Interviewer: The target is a bacterial RelE/StbE-family mRNA interferase toxin: MEIIWGSSFKKAYKKITKADPQLKNKIIKCLGLFANDPFHSSLNTHKLSGKLKDLWAFSVDNDCRVVFNFLDDGNVIMVDIGKHDEVY

The starting nanobody is: QVKLEESGGGLVQAGRSLRLSCAASEHLSSFIYMGWFRQAPGKERESVAVILKADDQISYADSVKGRFTISRDNAKKTLYLQMNSLKPEDTAVYYCAAISIRDPGNLSWGQGTQVTVSS

Computed backbone of the complex, before any changes:
């Protein structure tokens, strides 16, 4: 499964990993698990609601979330990353 | 509306085998995600085995690698889980789950089938 980096995700990733460099290694580990199974239990993957309908999120840690969507070919696009209150 | 129905659960001795089946209401080619989950008493539901539409990639939980095999029969619209060398810790309700390409925001679930492995 390929993980496509959306433009908003790239910007948010640069910002958050600059502010918290240790988060970079956590994100890379989570992406490895995600590429094998987007519903790996450690990711706590869940559906979003409201105006974020059809989007999903997984947890990097207690504070950090990644927002993504499935594509028609079964690959995924990462849409956003940030602290829980800022992404939802 | 995707409908999924599991069968093939039961009581089995440790070391024996079972095959679970999941009948789907639509062609399996319409699923971007197809998988088996399980929930043991007092535990959270966990992913066990998955087929991803992307490259037909198959992945397993570490606890079942080498013992369980996920497969499918497109003509019968059926997903399978072959469970070999069963252990008491495999005792759980097993669920089939899928995401349709037509509704990618929803993970659809079956009703579950009980697997009980006695020592």
């Amino acid at each position: 499964m390929e993980i496509i980096w959306g433009s908003s995700f790239k910007k948010a990733y640069k910002k958050i990993t600059k502010a918290d460099p240790q988060l970079k290694n956590k994100i890379i580990k989570c992406l490895g698990l995600f590429a094998n199974d987007p519903f790996h239990s450690s990711l706590n993957t869940h559906k979003l609601s409201g105006k974020l309908k059809d989007l999903w999120a997984f947890s990097v840690d207690n504070d950090c979330r990644v927002v993504f969507n499935f594509l028609d070919d079964g690959n995924v696009i990462m849409v956003d990353i940030g602290k829980h209150d800022e992404v939802y | 509306q995707v409908k999924l129905e599991e069968s093939g659960g039961g009581l089995v001795q440790a070391g024996r085998s079972l095959r679970l089946s999941c009948a789907a209401s639509e062609h399996l080619s319409s699923f971007i995600y197809m998988g088996w989950f399980r929930q043991a008493p007092g535990k959270e539901r966990e992913s066990v085995a998955v087929i991803l539409k992307a490259d037909d990639q198959i992945s397993y939980a570490d606890s079942v690698k080498g013992r369980f095999t996920i497969s499918r029969d497109n003509a019968k619209k059926t997903l399978y889980l072959q469970m070999n060398s069963l252990k008491p810790e495999d005792t759980a309700v097993y669920y089939c789950a899928a995401i349709s390409i037509r509704d990618p925001g929803n993970l659809s679930w079956g009703q579950g089938t009980q697997v009980t492995v006695s020592s």

Where do they meet?

Designer: Around target Phe39, which meets binder Tyr33, Phe37, Ile99 and Leu107. CDR2 lies against target Met1 and residues 35 to 38, while CDR3 reaches target Trp56, Phe70 and Asp72. Numbering is sequential along each chain, not by an antibody scheme. All structures and binding effects here are computed, and none has been tested experimentally.

Interviewer: What does G105I in CDR3 do?

Designer: It is predicted to destabilize the complex greatly. Gly105 makes a backbone hydrogen bond to target Lys47, and a branched side chain may not fit that arrangement. The mutant cannot be placed reliably, so this is only an inference.

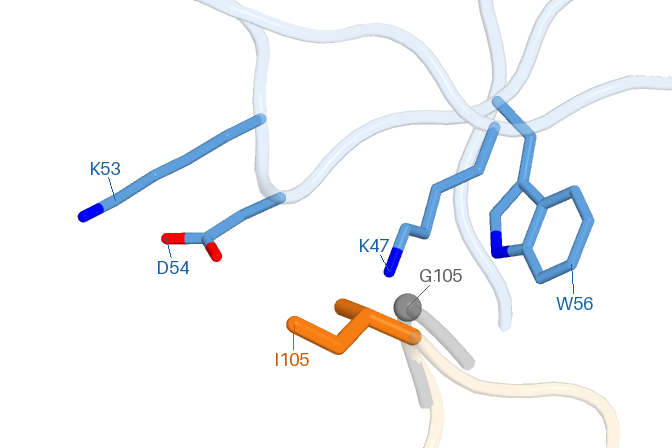
G105I near target Lys47, Lys53, Asp54 and Trp56, with the old residue gray, the new orange and the target's blue. These views use one predicted model apiece and draw its polar contacts as dashes; the discussion ignores those that don't recur across predictions.

Interviewer: And D103F with L107Q, both in CDR3?

Designer: Strong destabilization is predicted. Replacing Asp103 removes a negative charge near target Asp54, but polar glutamine probably sacrifices Leu107's packing against target Phe39 and Trp56. The resulting arrangement is uncertain, and neither mutation can be blamed alone.

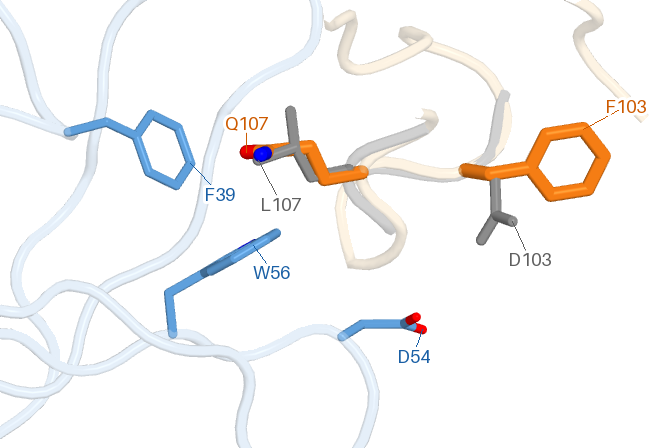
D103F and L107Q laid onto the parent's pose, beside target Phe39, Asp54 and Trp56.

Interviewer: What about K53Y in CDR2?

Designer: It too is predicted to destabilize the complex severely. Binder Lys53 rests against target Asp73, where a positive charge plausibly suits better than an aromatic ring. The tyrosine's own contacts cannot be trusted.

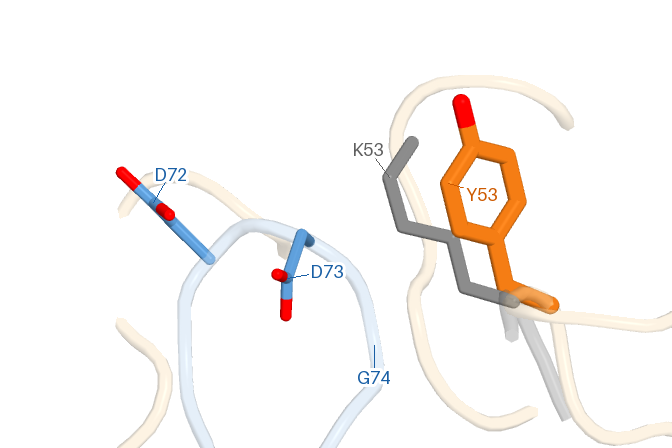
K53Y beside target Asp72, Asp73 and Gly74.

Interviewer: Suppose D55R in CDR2 is combined with G105S.

Designer: The pair is predicted to stabilize the complex, and this design becomes the parent. Binder Asp55 has no consistent partner, whereas arginine forms a salt bridge with target Glu2. Ser105 trades the bond to target Lys47 for packing against target Asp54, and binder Asp103 no longer sits close to that like charge. Either mutation could be responsible.

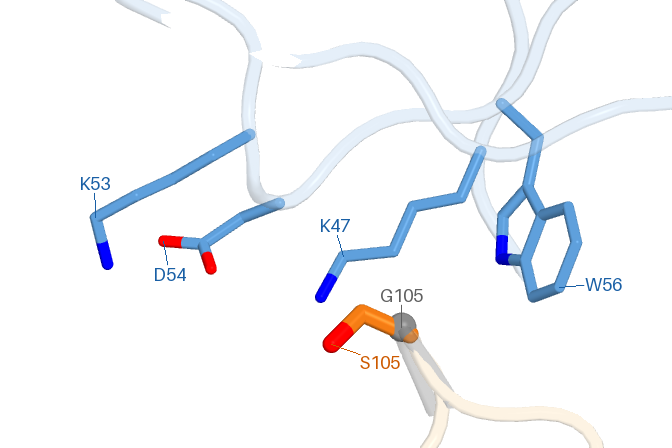
G105S among target Lys47, Lys53, Asp54 and Trp56.

Interviewer: How does that parent take L52V with A54P in CDR2?

Designer: The prediction is a much less stable complex. Leu52 touches target Met1 and Pro38, but valine keeps only Met1. Proline swaps Ala54's contacts with target Met1 and Gly74 for Asn75. Binder Lys53 also leaves target Asp73, and binder Pro104 loses its bond to target Trp56, suggesting a wider disturbance.

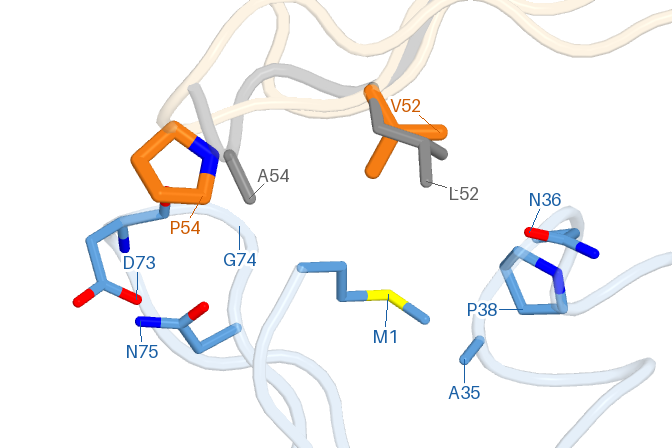
L52V and A54P with target Met1, Pro38, Gly74 and Asn75.

Interviewer: What happens with P104R in CDR3?

Designer: It is predicted to stabilize the complex greatly, and joins D55R and G105S in the parent. Arginine keeps proline's backbone hydrogen bond to target Trp56. It also lies along target Phe70, Leu71 and Asp72, hydrogen-bonds to the Phe70 backbone and forms a salt bridge with Asp72. A long side chain with a positive tip seems well matched to this hydrophobic stretch ending in an acid.

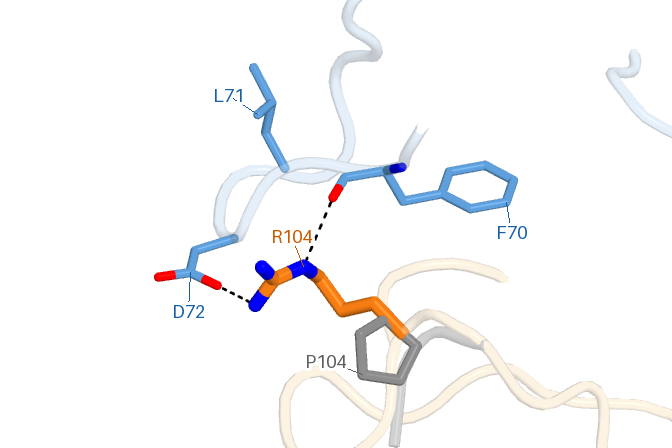
P104R beside target Phe70, Leu71 and Asp72.

Interviewer: And S105G, restoring the glycine?

Designer: Predicted stability is about unchanged, so the parent keeps serine. Packing against target Asp54 gives way to a backbone hydrogen bond with it, while binder Asp103 again approaches that acid. Serine appears dispensable, at least with Arg104 present.

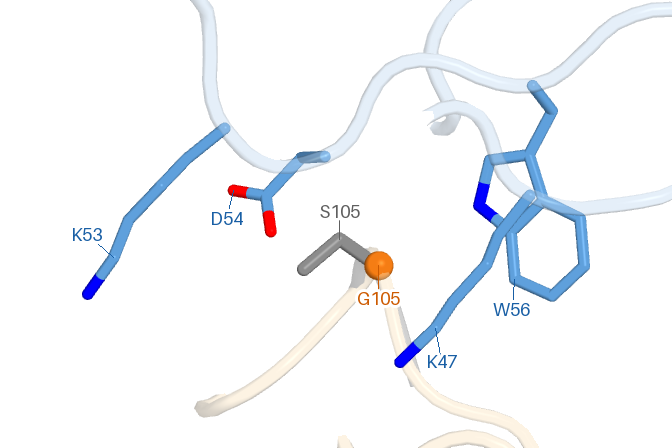
S105G near target Lys47, Lys53, Asp54 and Trp56.

Interviewer: What about Y33W in CDR1 together with L107F?

Designer: This step is predicted to be roughly neutral and is not kept. Trp33 retains target Phe39 and exchanges packing on Pro38 for a hydrogen bond to Asp37. Phe107 touches target Trp56 as well as Phe39, the leucine's only partner in this parent. Polar contacts appear elsewhere, but Arg104 loses its packing on target Asp72, so gains and losses may cancel.

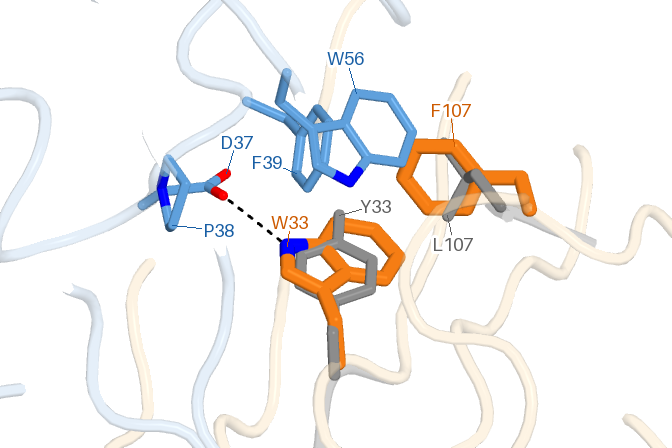
Y33W and L107F with target Asp37, Pro38, Phe39 and Trp56.

Interviewer: How do L52H and S105W fare?

Designer: They are predicted to destabilize the complex. His52 keeps target Pro38 and bonds to the Asn36 backbone, but loses Met1, as does binder Ala54. Trp105 still packs against target Asp54 and adds hydrogen bonds to its backbone and to target Asn69. Those bonds perhaps cannot repay the lost hydrophobic packing.

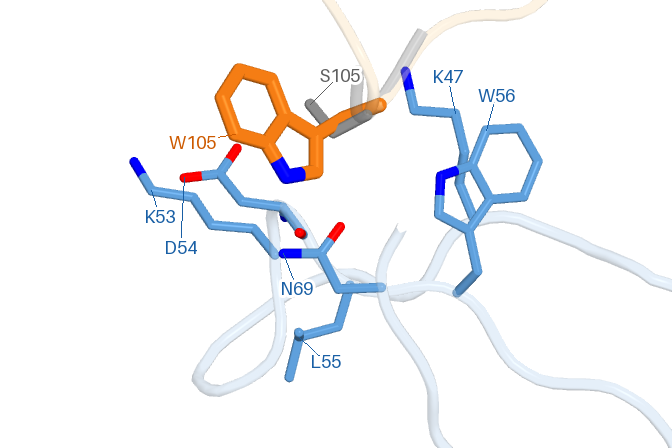
S105W among target Lys47, Asp54, Trp56 and Asn69.

Interviewer: And K53N?

Designer: A less stable complex is predicted. In this parent, binder Lys53 only grazes target Asp72 and Asp73, and asparagine grazes just Asp73. Lysine's charge may help at a distance, which would also fit K53Y. Binder Ala54 meanwhile shifts from target Met1 to Gly74.

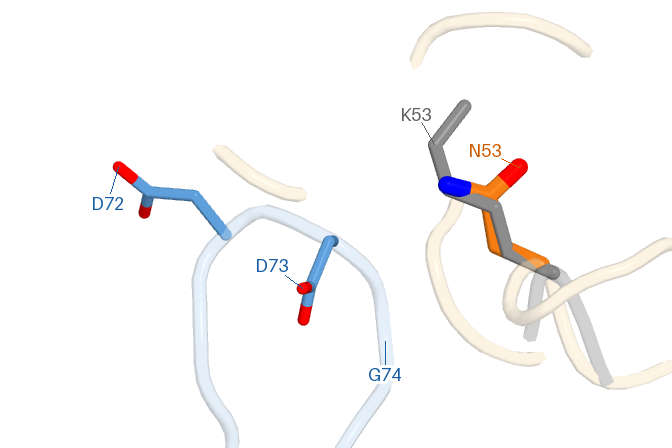
K53N near target Asp72, Asp73 and Gly74.

Interviewer: What does I32T do in CDR1?

Designer: It is predicted to destabilize the complex. Ile32 rests on target Phe70 and Gly74, while the smaller, more polar threonine reaches only Gly74. New contacts elsewhere apparently do not replace packing against the ring.

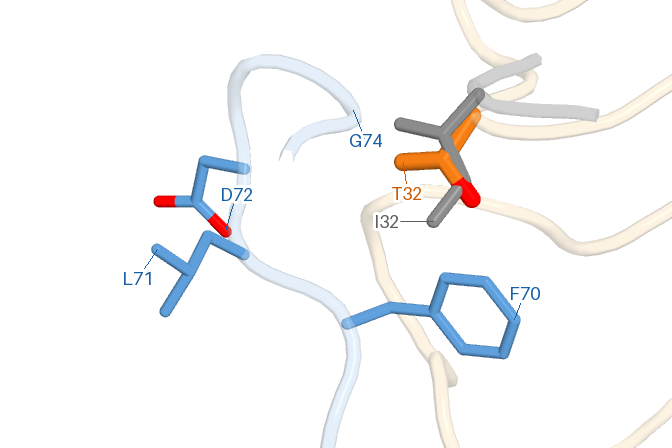
I32T beside target Phe70, Leu71, Asp72 and Gly74.

Interviewer: What about S105K with N106L in CDR3?

Designer: Destabilization is the prediction. Lys105 keeps serine's packing on target Asp54, adding a salt bridge to it and a backbone hydrogen bond to target Lys47. Asn106 brushes target Lys47 and Trp56, and leucine only Trp56. These contacts look favorable overall and do not explain the result.

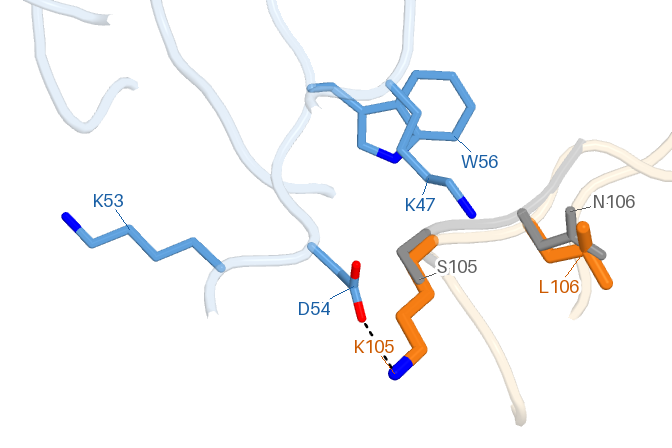
S105K and N106L with target Lys47, Lys53, Asp54 and Trp56.

Interviewer: And L52V by itself?

Designer: It is predicted to destabilize the complex. Valine keeps target Met1 and gains Gly74 but loses Pro38, and binder Ala54 comes off Met1. Leucine's advantage may be that it spans Met1 and Pro38, which neither valine nor histidine does.

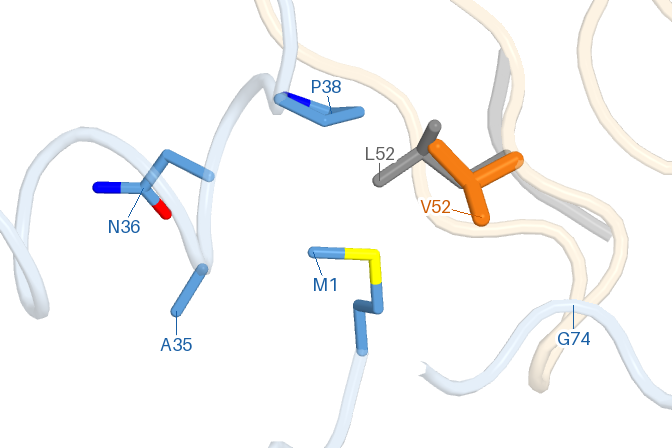
L52V among target Met1, Ala35, Asn36, Pro38 and Gly74.

Interviewer: How does L107I compare with the parent?

Designer: Modelled stability stays about the same, and the parent stands. Isoleucine keeps target Phe39 and adds Trp56, as phenylalanine does. This position seems to accept several hydrophobic shapes.

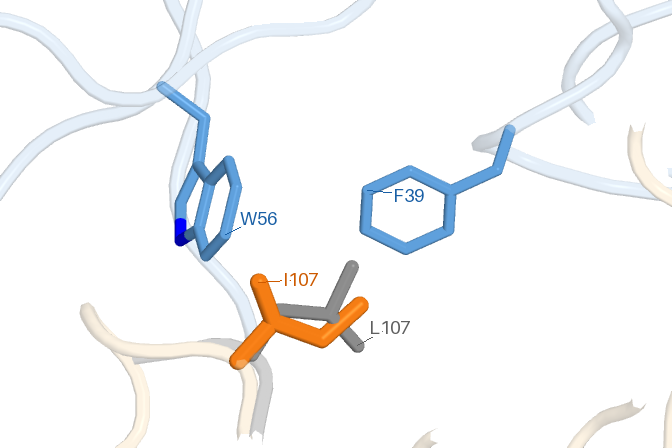
L107I beside target Phe39 and Trp56.

Interviewer: What of S105W paired with N106M?

Designer: Together they are predicted to destabilize the complex. Tryptophan packs on target Lys47 as well as Asp54, while methionine keeps only Asn106's faint contact with target Trp56. The contacts offer no clear cause, and the two effects cannot be separated.

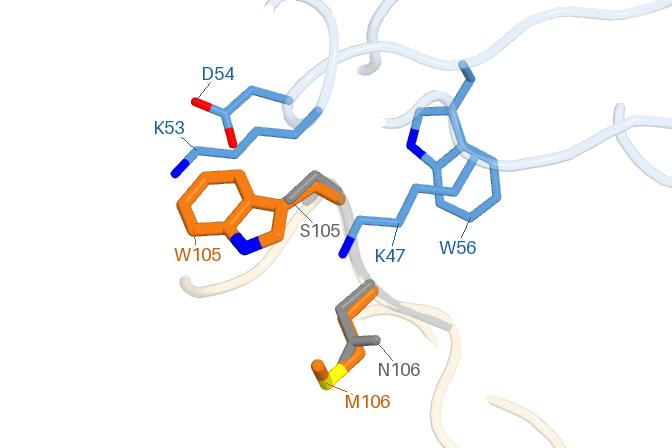
S105W and N106M near target Lys47, Lys53, Asp54 and Trp56.

Interviewer: And A54S with L107I?

Designer: They are predicted to leave stability much as it is, and are not kept. Ser54 retains target Met1, adds Gly74 and hydrogen-bonds to Asn75, while Ile107 again reaches target Trp56. Arg104 loses its salt bridge with target Asp72, possibly offsetting those additions.

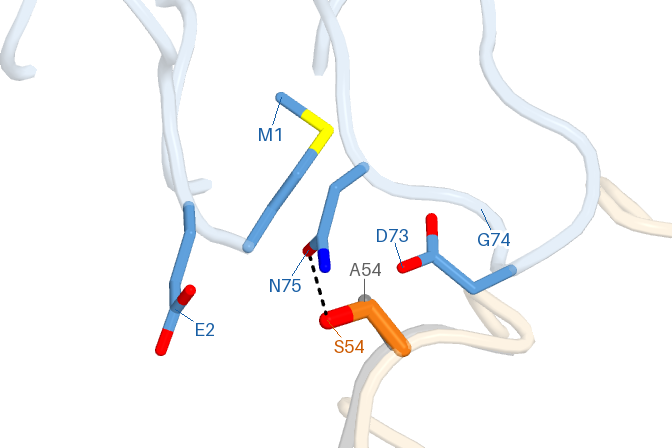
A54S with target Met1, Glu2, Asp73, Gly74 and Asn75.

Interviewer: Which design comes out best overall?

Designer: The one carrying D55R, P104R and G105S, predicted to form a far more stable complex than the start, with a confidently modelled interface: QVKLEESGGGLVQAGRSLRLSCAASEHLSSFIYMGWFRQAPGKERESVAVILKARDQISYADSVKGRFTISRDNAKKTLYLQMNSLKPEDTAVYYCAAISIRDRSNLSWGQGTQVTVSS

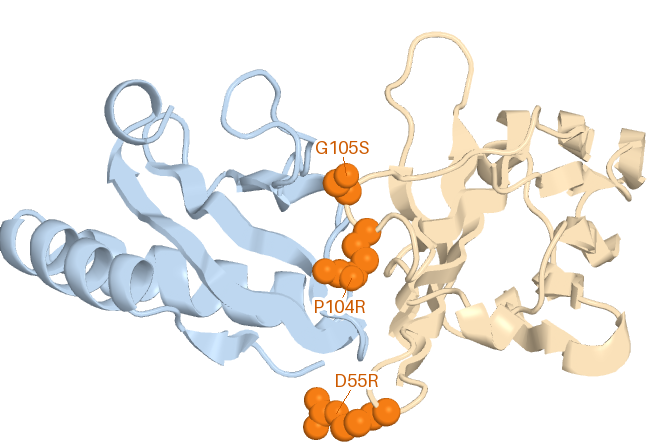
The final complex, target pale blue and binder pale orange, with the side chains changed from the start as orange spheres.

Interviewer: So what does this target want from a binder?

Designer: Most clearly, the predictions favor arginine at binder position 104, reaching along target Phe70 and Leu71 to Asp72. They also favor hydrophobic cover for target Phe39 and Phe70, supplied by binder Ile32, Tyr33, Phe37, Ile99 and Leu107, with some freedom of shape at 107.

In CDR2, they favor Leu52 spanning target Met1 and Pro38, and lysine at 53 near the target's acids. Binder Gln57 and Ser59 supply hydrogen bonds to the target backbone. Arg55 may help, though its bridge to target Glu2 comes and goes.

Binder position 105 does best as serine or glycine: every step putting something larger there loses predicted stability, although most carry a second mutation. Avoid that bulk, a small polar residue at 32, shortening Leu52 or removing the charge at 53. Extra contacts alone do not guarantee a better prediction.